# Fitting a nanobody to a Hydrogenophaga Hpt domain

The target is an Hpt domain-containing protein from Hydrogenophaga. Its site is a helical surface where leucine, isoleucine and valine side chains lie among polar and charged neighbours.

Target sequence: MFDPSKLELLIGPAPDAQRHVLEKLVEELRAALPAMQQACQENQWQVVQNYAHKYRGTSAVVGASSCAEVLGLLEHAIIVSETQPVPQLLASLNEAIANFEHAVIVHLQTLGALNERPDNH

Starting binder, a 118-residue nanobody: QVQLVESGGGLVQAGGSLRLSCAASRSISGFLLMGWYRQAPGKQRELVADIWSDIGDIYADSVKGRFTIARDNAKNTAYLQMNSLKPEDTAVYYCNAAGGNPGSGPLWGQGTQVTVSS

This is the structural model for those sequences.
């Protein structure tokens, strides 16, 4: 799931800054997933691990906790050489990214509403 | 403990350039982000630019195209190149770093004054 308080603690409340970080992370995760899926099909486990490691930290500090959790499970599975669950973990990652993207849209709409001044209309 | 020290501020005429530096007392390769914020008297601190190790550079709309952030892990330093400076860029500029170690919060420098005269 997504915890917006983590990102706010890290970069403050400004909607434009939060939007830029969150939209960029969604974009990066969506691009990384098919690369990881292709690497998995080709048994290139180090490539899958490198992607999982790269995005796990950023996902965790931004508050994309479900993405960070699945990326952590992917990294661990490869580190312990138990790669049989990787295809299913990549399917779980796909779902986690979709849920994160939806939560980001809702969060950014909430930030837009908070910036609206009632007496300006 | 990691300390951040900003430098490179000063007085400059409108249209001029400055480069801010943020030196860290130890390795910065473990931080997920470094960035610059600014605060004018009586105003809230606002984001200027962040550089994230994984998702690239992020800029406030007011500085896009004029400012460029970079980091040099070998020198433990982040830079903010500020071109086409305007009087409204006058502020104290603060460096920060975050997202490295478990349990570590954001680290902040002491700030460097930038004054842009018309």
């Amino acid at each position: 799931m997504f915890d917006p308080s983590k990102l706010e603690l890290l970069i403050g409340p400004a909607p434009d800054a939060q939007r830029h970080v969150l939209e960029k992370l969604v974009e990066e995760l969506r691009a990384a997933l098919p690369a990881m899926q292709q690497a998995c099909q080709e048994n290139q486990w180090q490539v899958v691990q490198n992607y999982a490691h790269k995005y796990r930290g950023t996902s965790a500090v931004v508050g994309a906790s479900s993405c960070a959790e699945v990326l952590g499970l992917l990294e661990h599975a490869i580190i312990v050489s138990e790669t049989q669950p990787v295809p299913q973990l990549l399917a779980s990652l796909n779902e986690a990214i979709a849920n994160f993207e939806h939560a980001v849209i809702v969060h950014l709409q909430t930030l837009g509403a908070l910036n609206e001044r009632p007496d300006n209309h | 403990q990691v300390q951040l020290v900003e430098s490179g501020g000063g007085l400059v005429q409108a249209g001029g350039s400055l480069r801010l530096s943020c030196a860290a007392s130890r390795s910065i390769s473990g931080f997920l982000l470094m960035g610059w914020y600014r605060q004018a008297p009586g105003k809230q601190r606002e984001l200027v630019a962040d550089i994230w190790s994984d998702i690239g550079d992020i800029y406030a709309d007011s500085v896009k195209g004029r400012f460029t952030i970079a980091r040099d892990n070998a020198k433990n330093t982040a830079y903010l190149q500020m071109n086409s400076l305007k009087p409204e860029d006058t502020a104290v500029y603060y460096c920060n770093a975050a997202g490295g170690n478990p349990g570590s919060g954001p680290l902040w420098g002491q700030g460097t004054q930038v004054t842009v005269s018309s």

Numbering runs sequentially along each chain and follows no antibody scheme. At the start, all three of the binder's CDR loops meet the target, as do its framework residues Tyr37 and Leu47. Every structure and binding outcome here comes from computation, and none from experiment.

## Trial 1: N96R

The binder's Asn96, in CDR3, only grazes target Leu10. Does the binder attach better after N96R?

Result: No, it is predicted to attach about as before. Arginine brushes target Leu10 and Ile11, apparently too lightly to matter. The starting sequence remains the working design.

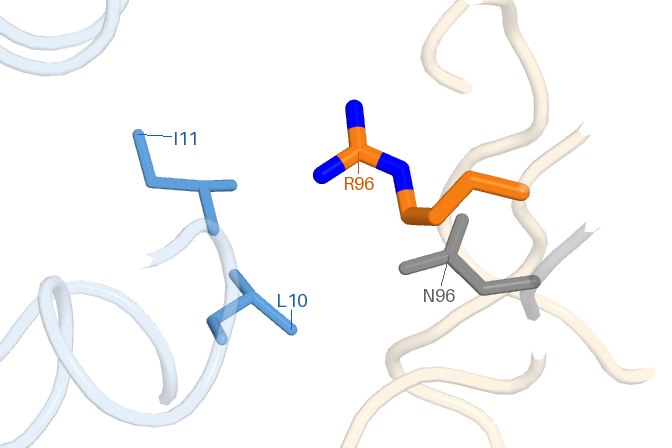
N96R near target Leu10 and Ile11, with the old side chain gray, the new one orange and the target's residues blue. Throughout, dashed lines are the polar contacts of just the one model drawn; the text counts only contacts that most of the models share.

## Trial 2: L33F and I58L

The binder's Leu33, in CDR1, rests against target Leu10, and its Ile58, in CDR2, against target His20 and Val21. Do L33F and I58L together cost any binding?

Result: Yes, predicted binding falls, and both are dropped. The variant cannot be placed reliably on the target. Both positions stay hydrophobic, so shape may be the problem, but either mutation could be responsible.

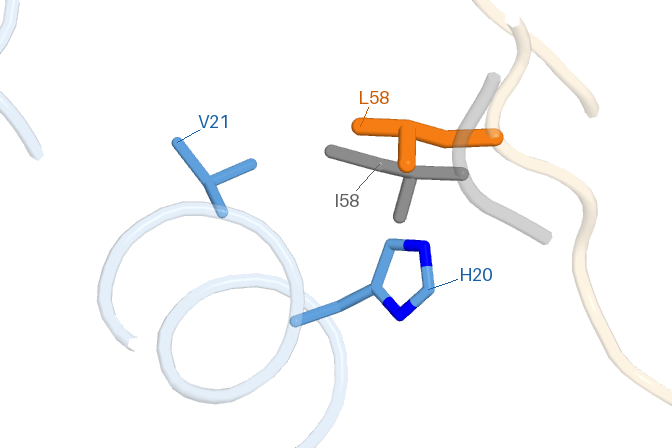
I58L beside target His20 and Val21.

## Trial 3: I58N

I58N puts a polar amide where the binder's Ile58 meets target His20 and Val21. Is binding up, down or flat?

Result: Down, by prediction, so isoleucine stays. No dependable binding arrangement emerges. Asparagine is probably a poor partner for Val21, whose side chain offers no hydrogen bonds to replace those made with water.

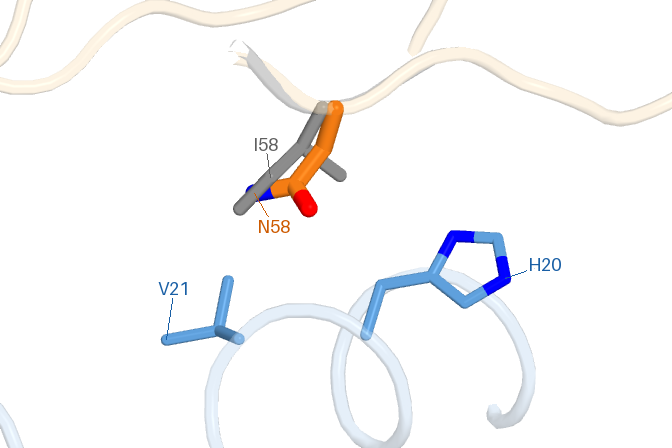
I58N laid onto the working design's pose, with target His20 and Val21.

## Trial 4: I55V

The binder's Ile55, in CDR2, lies against target Val21 and Lys24. Is I55V, which trims it by one carbon, positive, negative or null for affinity?

Result: Negative, most likely, according to the prediction, and it is not kept. The variant's position on the target is uncertain, but valine may be too short to fill the same space.

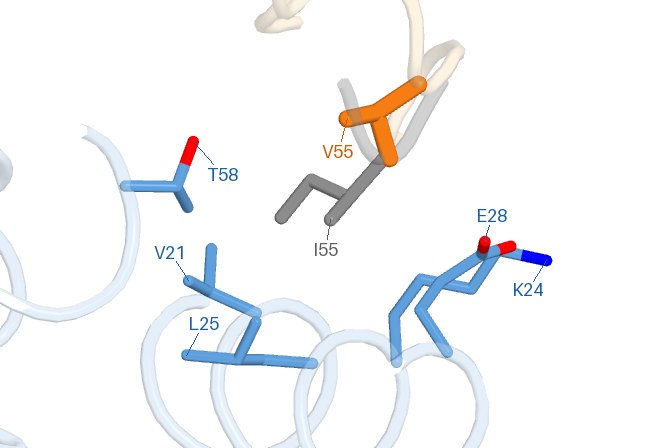
I55V overlaid on the working design's pose, among target Val21, Lys24, Leu25, Glu28 and Thr58.

## Trial 5: I55Y

I55Y gives the same binder position, beside target Val21 and Lys24, a large aromatic ring. Does it hurt or help?

Result: It hurts predicted binding, and no convincing complex forms in the model. With both a smaller and a larger residue faring worse, this spot seems to suit the size and shape of isoleucine, which stays.

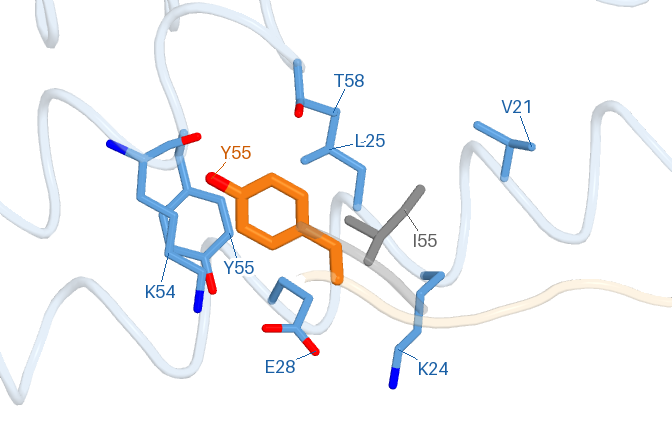
I55Y laid onto the working design's pose, with target residues including Val21, Lys24, Leu25 and Tyr55.

## Trial 6: I58M and A98G

The binder's Ile58 contacts target His20 and Val21, while its Ala98, in CDR3, contacts target Leu10. Does it attach better with I58M and A98G?

Result: No, it is expected to attach less well, and neither is kept. Its placement is unresolved. Methionine adds side-chain flexibility, while glycine removes a methyl group and frees the backbone; either could loosen the fit.

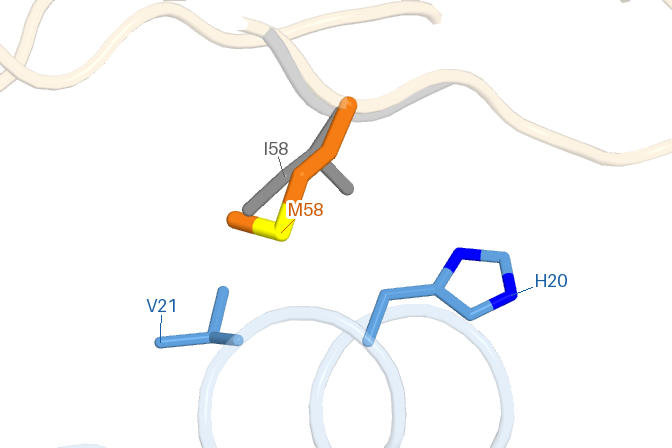
I58M superimposed on the working design's pose, near target His20 and Val21.

## Trial 7: L32V and G99I

The binder's Leu32, in CDR1, sits against target Gly57 and Val61, and its Gly99, in CDR3, skims target Leu10 and Val61. Do L32V and G99I cost any binding?

Result: No, the pair gains predicted binding and enters the working design. Val32 keeps the old contacts and adds target Thr58, whereas Ile99 has no lasting contact with the target. Elsewhere, binder Trp52 gains target Leu7, binder Ile58 gains target Ala17, and binder Ala98 gains target Val61. The loops may be settling more snugly, though neither mutation can be credited alone.

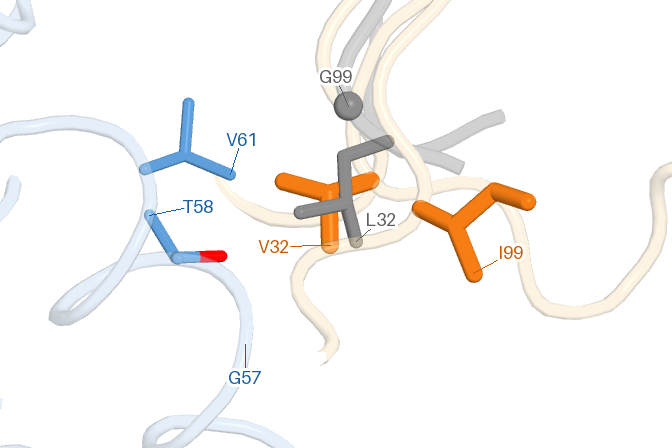
L32V and G99I with target Gly57, Thr58 and Val61.

## Trial 8: W52Y and D54E

In CDR2, the binder's Trp52 nestles among target Leu7, Val21, Thr58, Val61 and Val62. Its Asp54 touches target Lys54 and hydrogen-bonds to target Thr58. With W52Y and D54E, is binding up, down or flat?

Result: Sharply down in the prediction, and both are discarded. There is no trustworthy pose to inspect. Tyrosine may cover the hydrophobic patch less fully, and the longer glutamate may overshoot Thr58, but the effects cannot be separated.

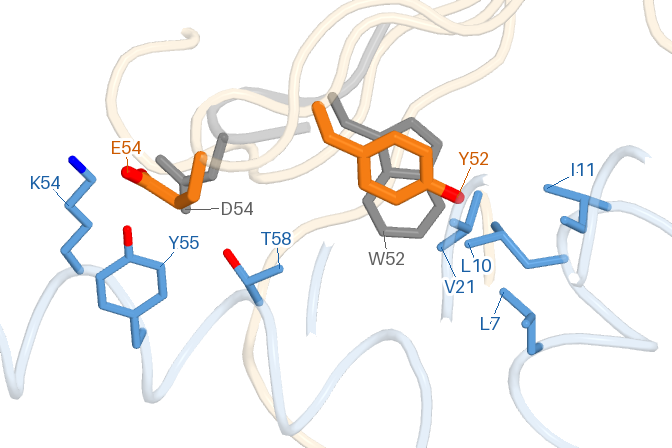
W52Y and D54E with target residues including Leu7, Val21, Lys54 and Thr58.

## Trial 9: D54Y

The binder's Asp54 leans on target Lys54 and hydrogen-bonds to target Thr58. Is D54Y positive, negative or null for affinity?

Result: Null, most likely, as modelled, so aspartate stays. Tyrosine keeps the Lys54 contact but loses the hydrogen bond. Either that bond and the negative charge contribute little, or the ring makes up for them.

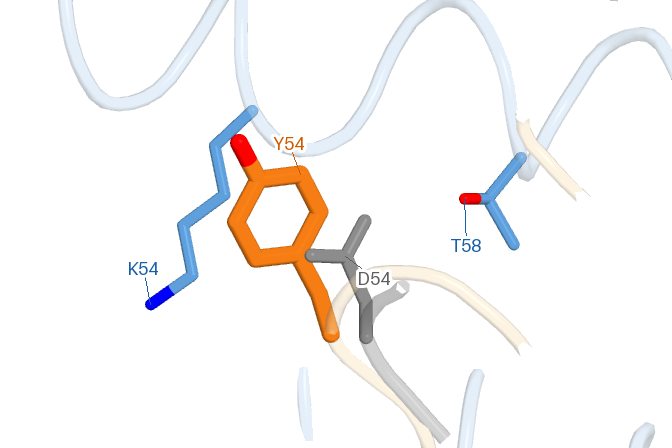
D54Y beside target Lys54 and Thr58.

## Trial 10: I58F and A98P

The binder's Ile58 now covers target Ala17, His20 and Val21, and its Ala98 meets target Val61. Do I58F and A98P hurt or help?

Result: They hurt predicted binding badly and are not kept. The model finds no reliable fit. Phenylalanine could crowd the target helix, proline could distort CDR3, or both.

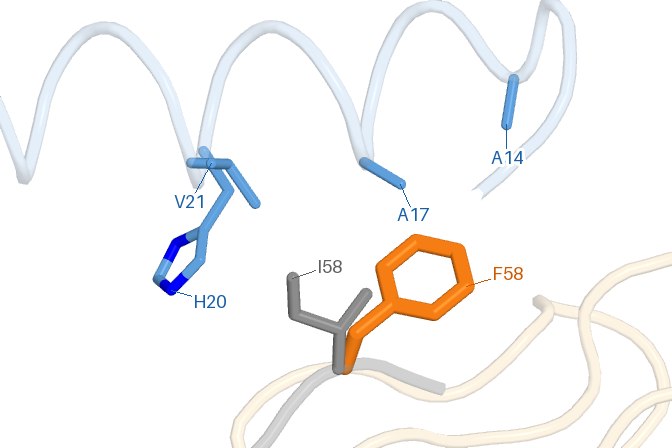
I58F laid onto the working design's pose, with target Ala14, Ala17, His20 and Val21.

## Trial 11: G100R

The binder's Gly100, in CDR3, makes glancing contact with target Gly57, Ala60 and Val61. Does the binder attach better after G100R?

Result: No, it attaches less well in the model, and glycine stays. Arginine does settle against target Gly57, so the contacts do not explain the decline. The loop may need glycine's small size or backbone freedom.

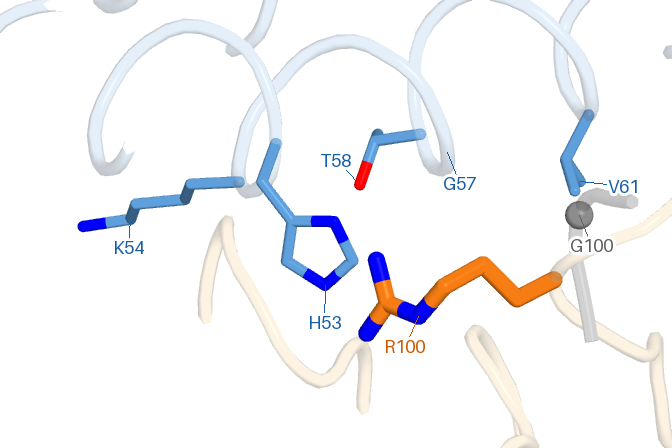
G100R near target His53, Lys54, Gly57, Thr58 and Val61.

## Trial 12: W52F

The binder's Trp52 spans target Leu7, Val21, Thr58, Val61 and Val62. Does W52F, with its smaller ring, cost any binding?

Result: Yes, computed binding weakens, so tryptophan stays. Phenylalanine retains only Val21 and Val62. Binder Asp54 also loses its hydrogen bond to target Thr58, and binder Ile55 its contact with target Val21. The broad indole ring seems both to cover the patch and to hold its CDR2 neighbours in place.

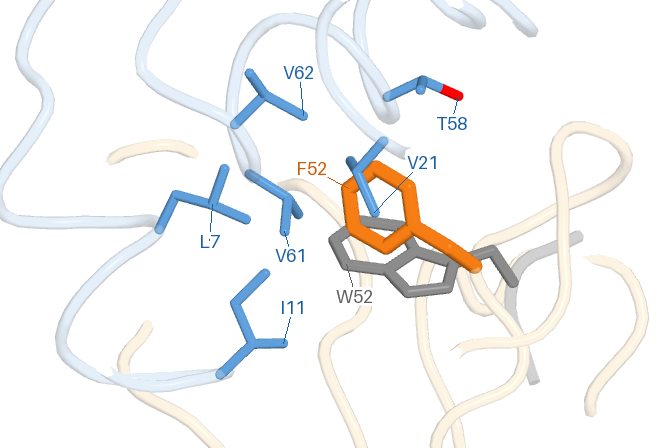
W52F among target Leu7, Ile11, Val21, Thr58, Val61 and Val62.

## Trial 13: L33I and D54T

The binder's Leu33 touches target Leu10, while its Asp54 meets target Lys54 and hydrogen-bonds to target Thr58. Is binding up, down or flat with L33I and D54T?

Result: Flat, by prediction, and neither is carried forward. Ile33 still meets Leu10. Thr54 preserves the Lys54 contact and the hydrogen bond, and also rests against Thr58. Both look like adequate substitutes, although opposing effects could be cancelling.

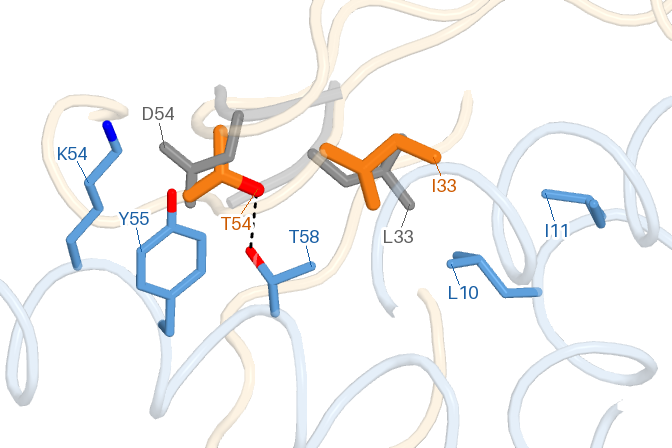
D54T and L33I with target Leu10, Ile11, Lys54, Tyr55 and Thr58.

## Trial 14: D54S

D54S places a small, neutral hydroxyl side chain where the binder's Asp54 meets target Lys54 and Thr58. Is it positive, negative or null for affinity?

Result: Positive, most likely, in the prediction, and it joins the working design. Serine keeps the Lys54 contact and the Thr58 hydrogen bond and adds target Tyr55, while binder Ile55 now reaches target Leu25. Removing the charge is unlikely to be the whole reason, since the tyrosine and threonine variants brought no gain. Serine's compactness may let the loop sit closer.

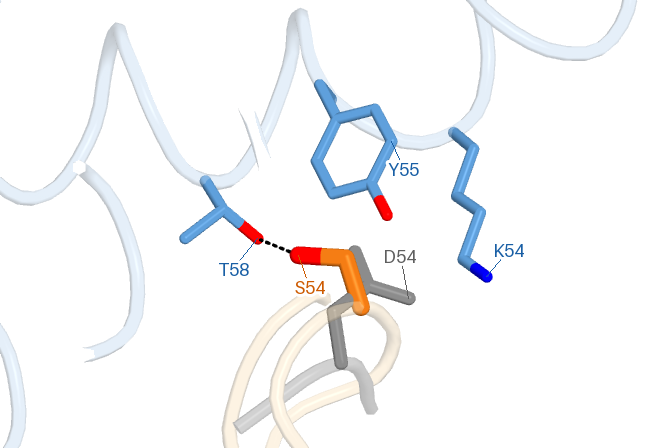
D54S beside target Lys54, Tyr55 and Thr58.

## Trial 15: A98V

The binder's Ala98 lies against target Leu10 and Val61. Does the bulkier A98V hurt or help?

Result: It helps predicted binding and is carried forward. Valine itself only brushes those residues, and binder Leu33 loses its Leu10 contact, so local packing does not explain the gain. However, binder Leu47 now meets target Ile11, and binder Ile55 meets target Thr58. The benefit may come from a shift in how the whole nanobody sits.

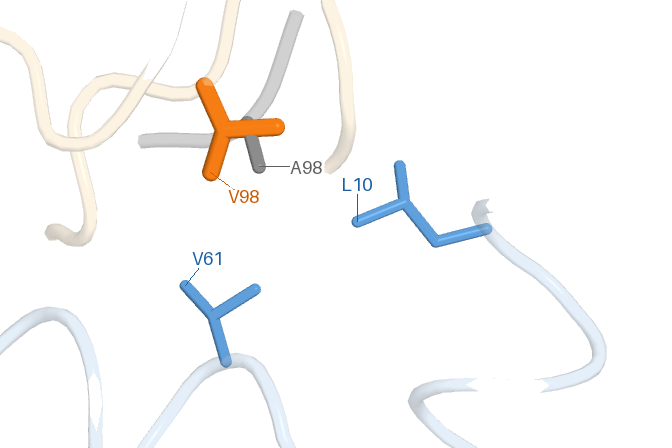
A98V near target Leu10 and Val61.

## Trial 16: I58N

In the updated working design, the binder's Ile58 rests on target Ala17, His20 and Val21. Does the binder attach better with I58N in this setting?

Result: No, it is predicted to attach far less well, and isoleucine stays. Asparagine keeps only His20. Although binder Val98 gains firmer contact with target Val61, binder Tyr37 and Trp52 lose their packing against target Leu10, and binder Leu47 loses target Ile11. Isoleucine here appears to steady the wider interface.

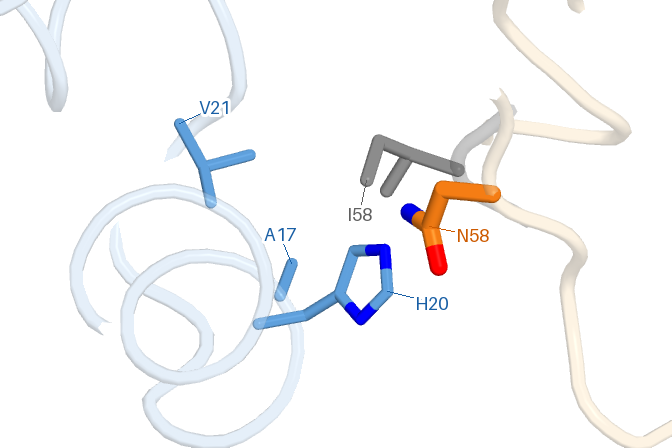
I58N beside target Ala17, His20 and Val21.

## Which design comes out best?

The best design carries L32V, D54S, A98V and G99I. It is predicted to bind far better than the start, and its interface is modelled with moderate confidence.

Final sequence: QVQLVESGGGLVQAGGSLRLSCAASRSISGFVLMGWYRQAPGKQRELVADIWSSIGDIYADSVKGRFTIARDNAKNTAYLQMNSLKPEDTAVYYCNAVIGNPGSGPLWGQGTQVTVSS

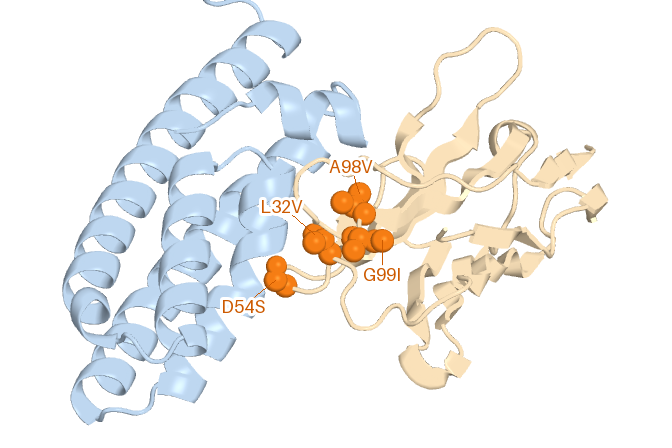
The whole final complex, with the target pale blue, the binder pale orange and side chains that differ from the start as orange spheres.

## What does this target want from a binder?

The predictions favor a closely fitted hydrophobic CDR2 around target Val21. Binder Trp52 supplies a broad ring that also reaches target Leu7, Leu10, Thr58, Val61 and Val62. Binder Ile55 extends the cover to target Lys24 and Leu25, and binder Ile58 to target Ala17 and His20. Binder position 54 is more tolerant, but does best with a small serine that hydrogen-bonds to target Thr58.

Around this core, binder Val32 meets target Gly57, Thr58 and Val61. Binder Tyr37, Leu47 and Pro106 gather around target Leu10 and Ile11, with Tyr37 hydrogen-bonding to the Leu10 backbone, though these positions are untested. So is binder Asp61, which remains near the like-charged target Asp16. In the binder's CDR3, Val98 seems to help indirectly, while Ile99 is supported only together with Val32.

The predictions argue against shrinking the binder's Trp52, replacing Ile55 with valine or tyrosine, putting asparagine at 58 or putting arginine at 100. Leucine, methionine and phenylalanine at 58 also fare worse, though each comes with a second mutation. Overall, they favor keeping the hydrophobic core intact and adjusting the residues around it.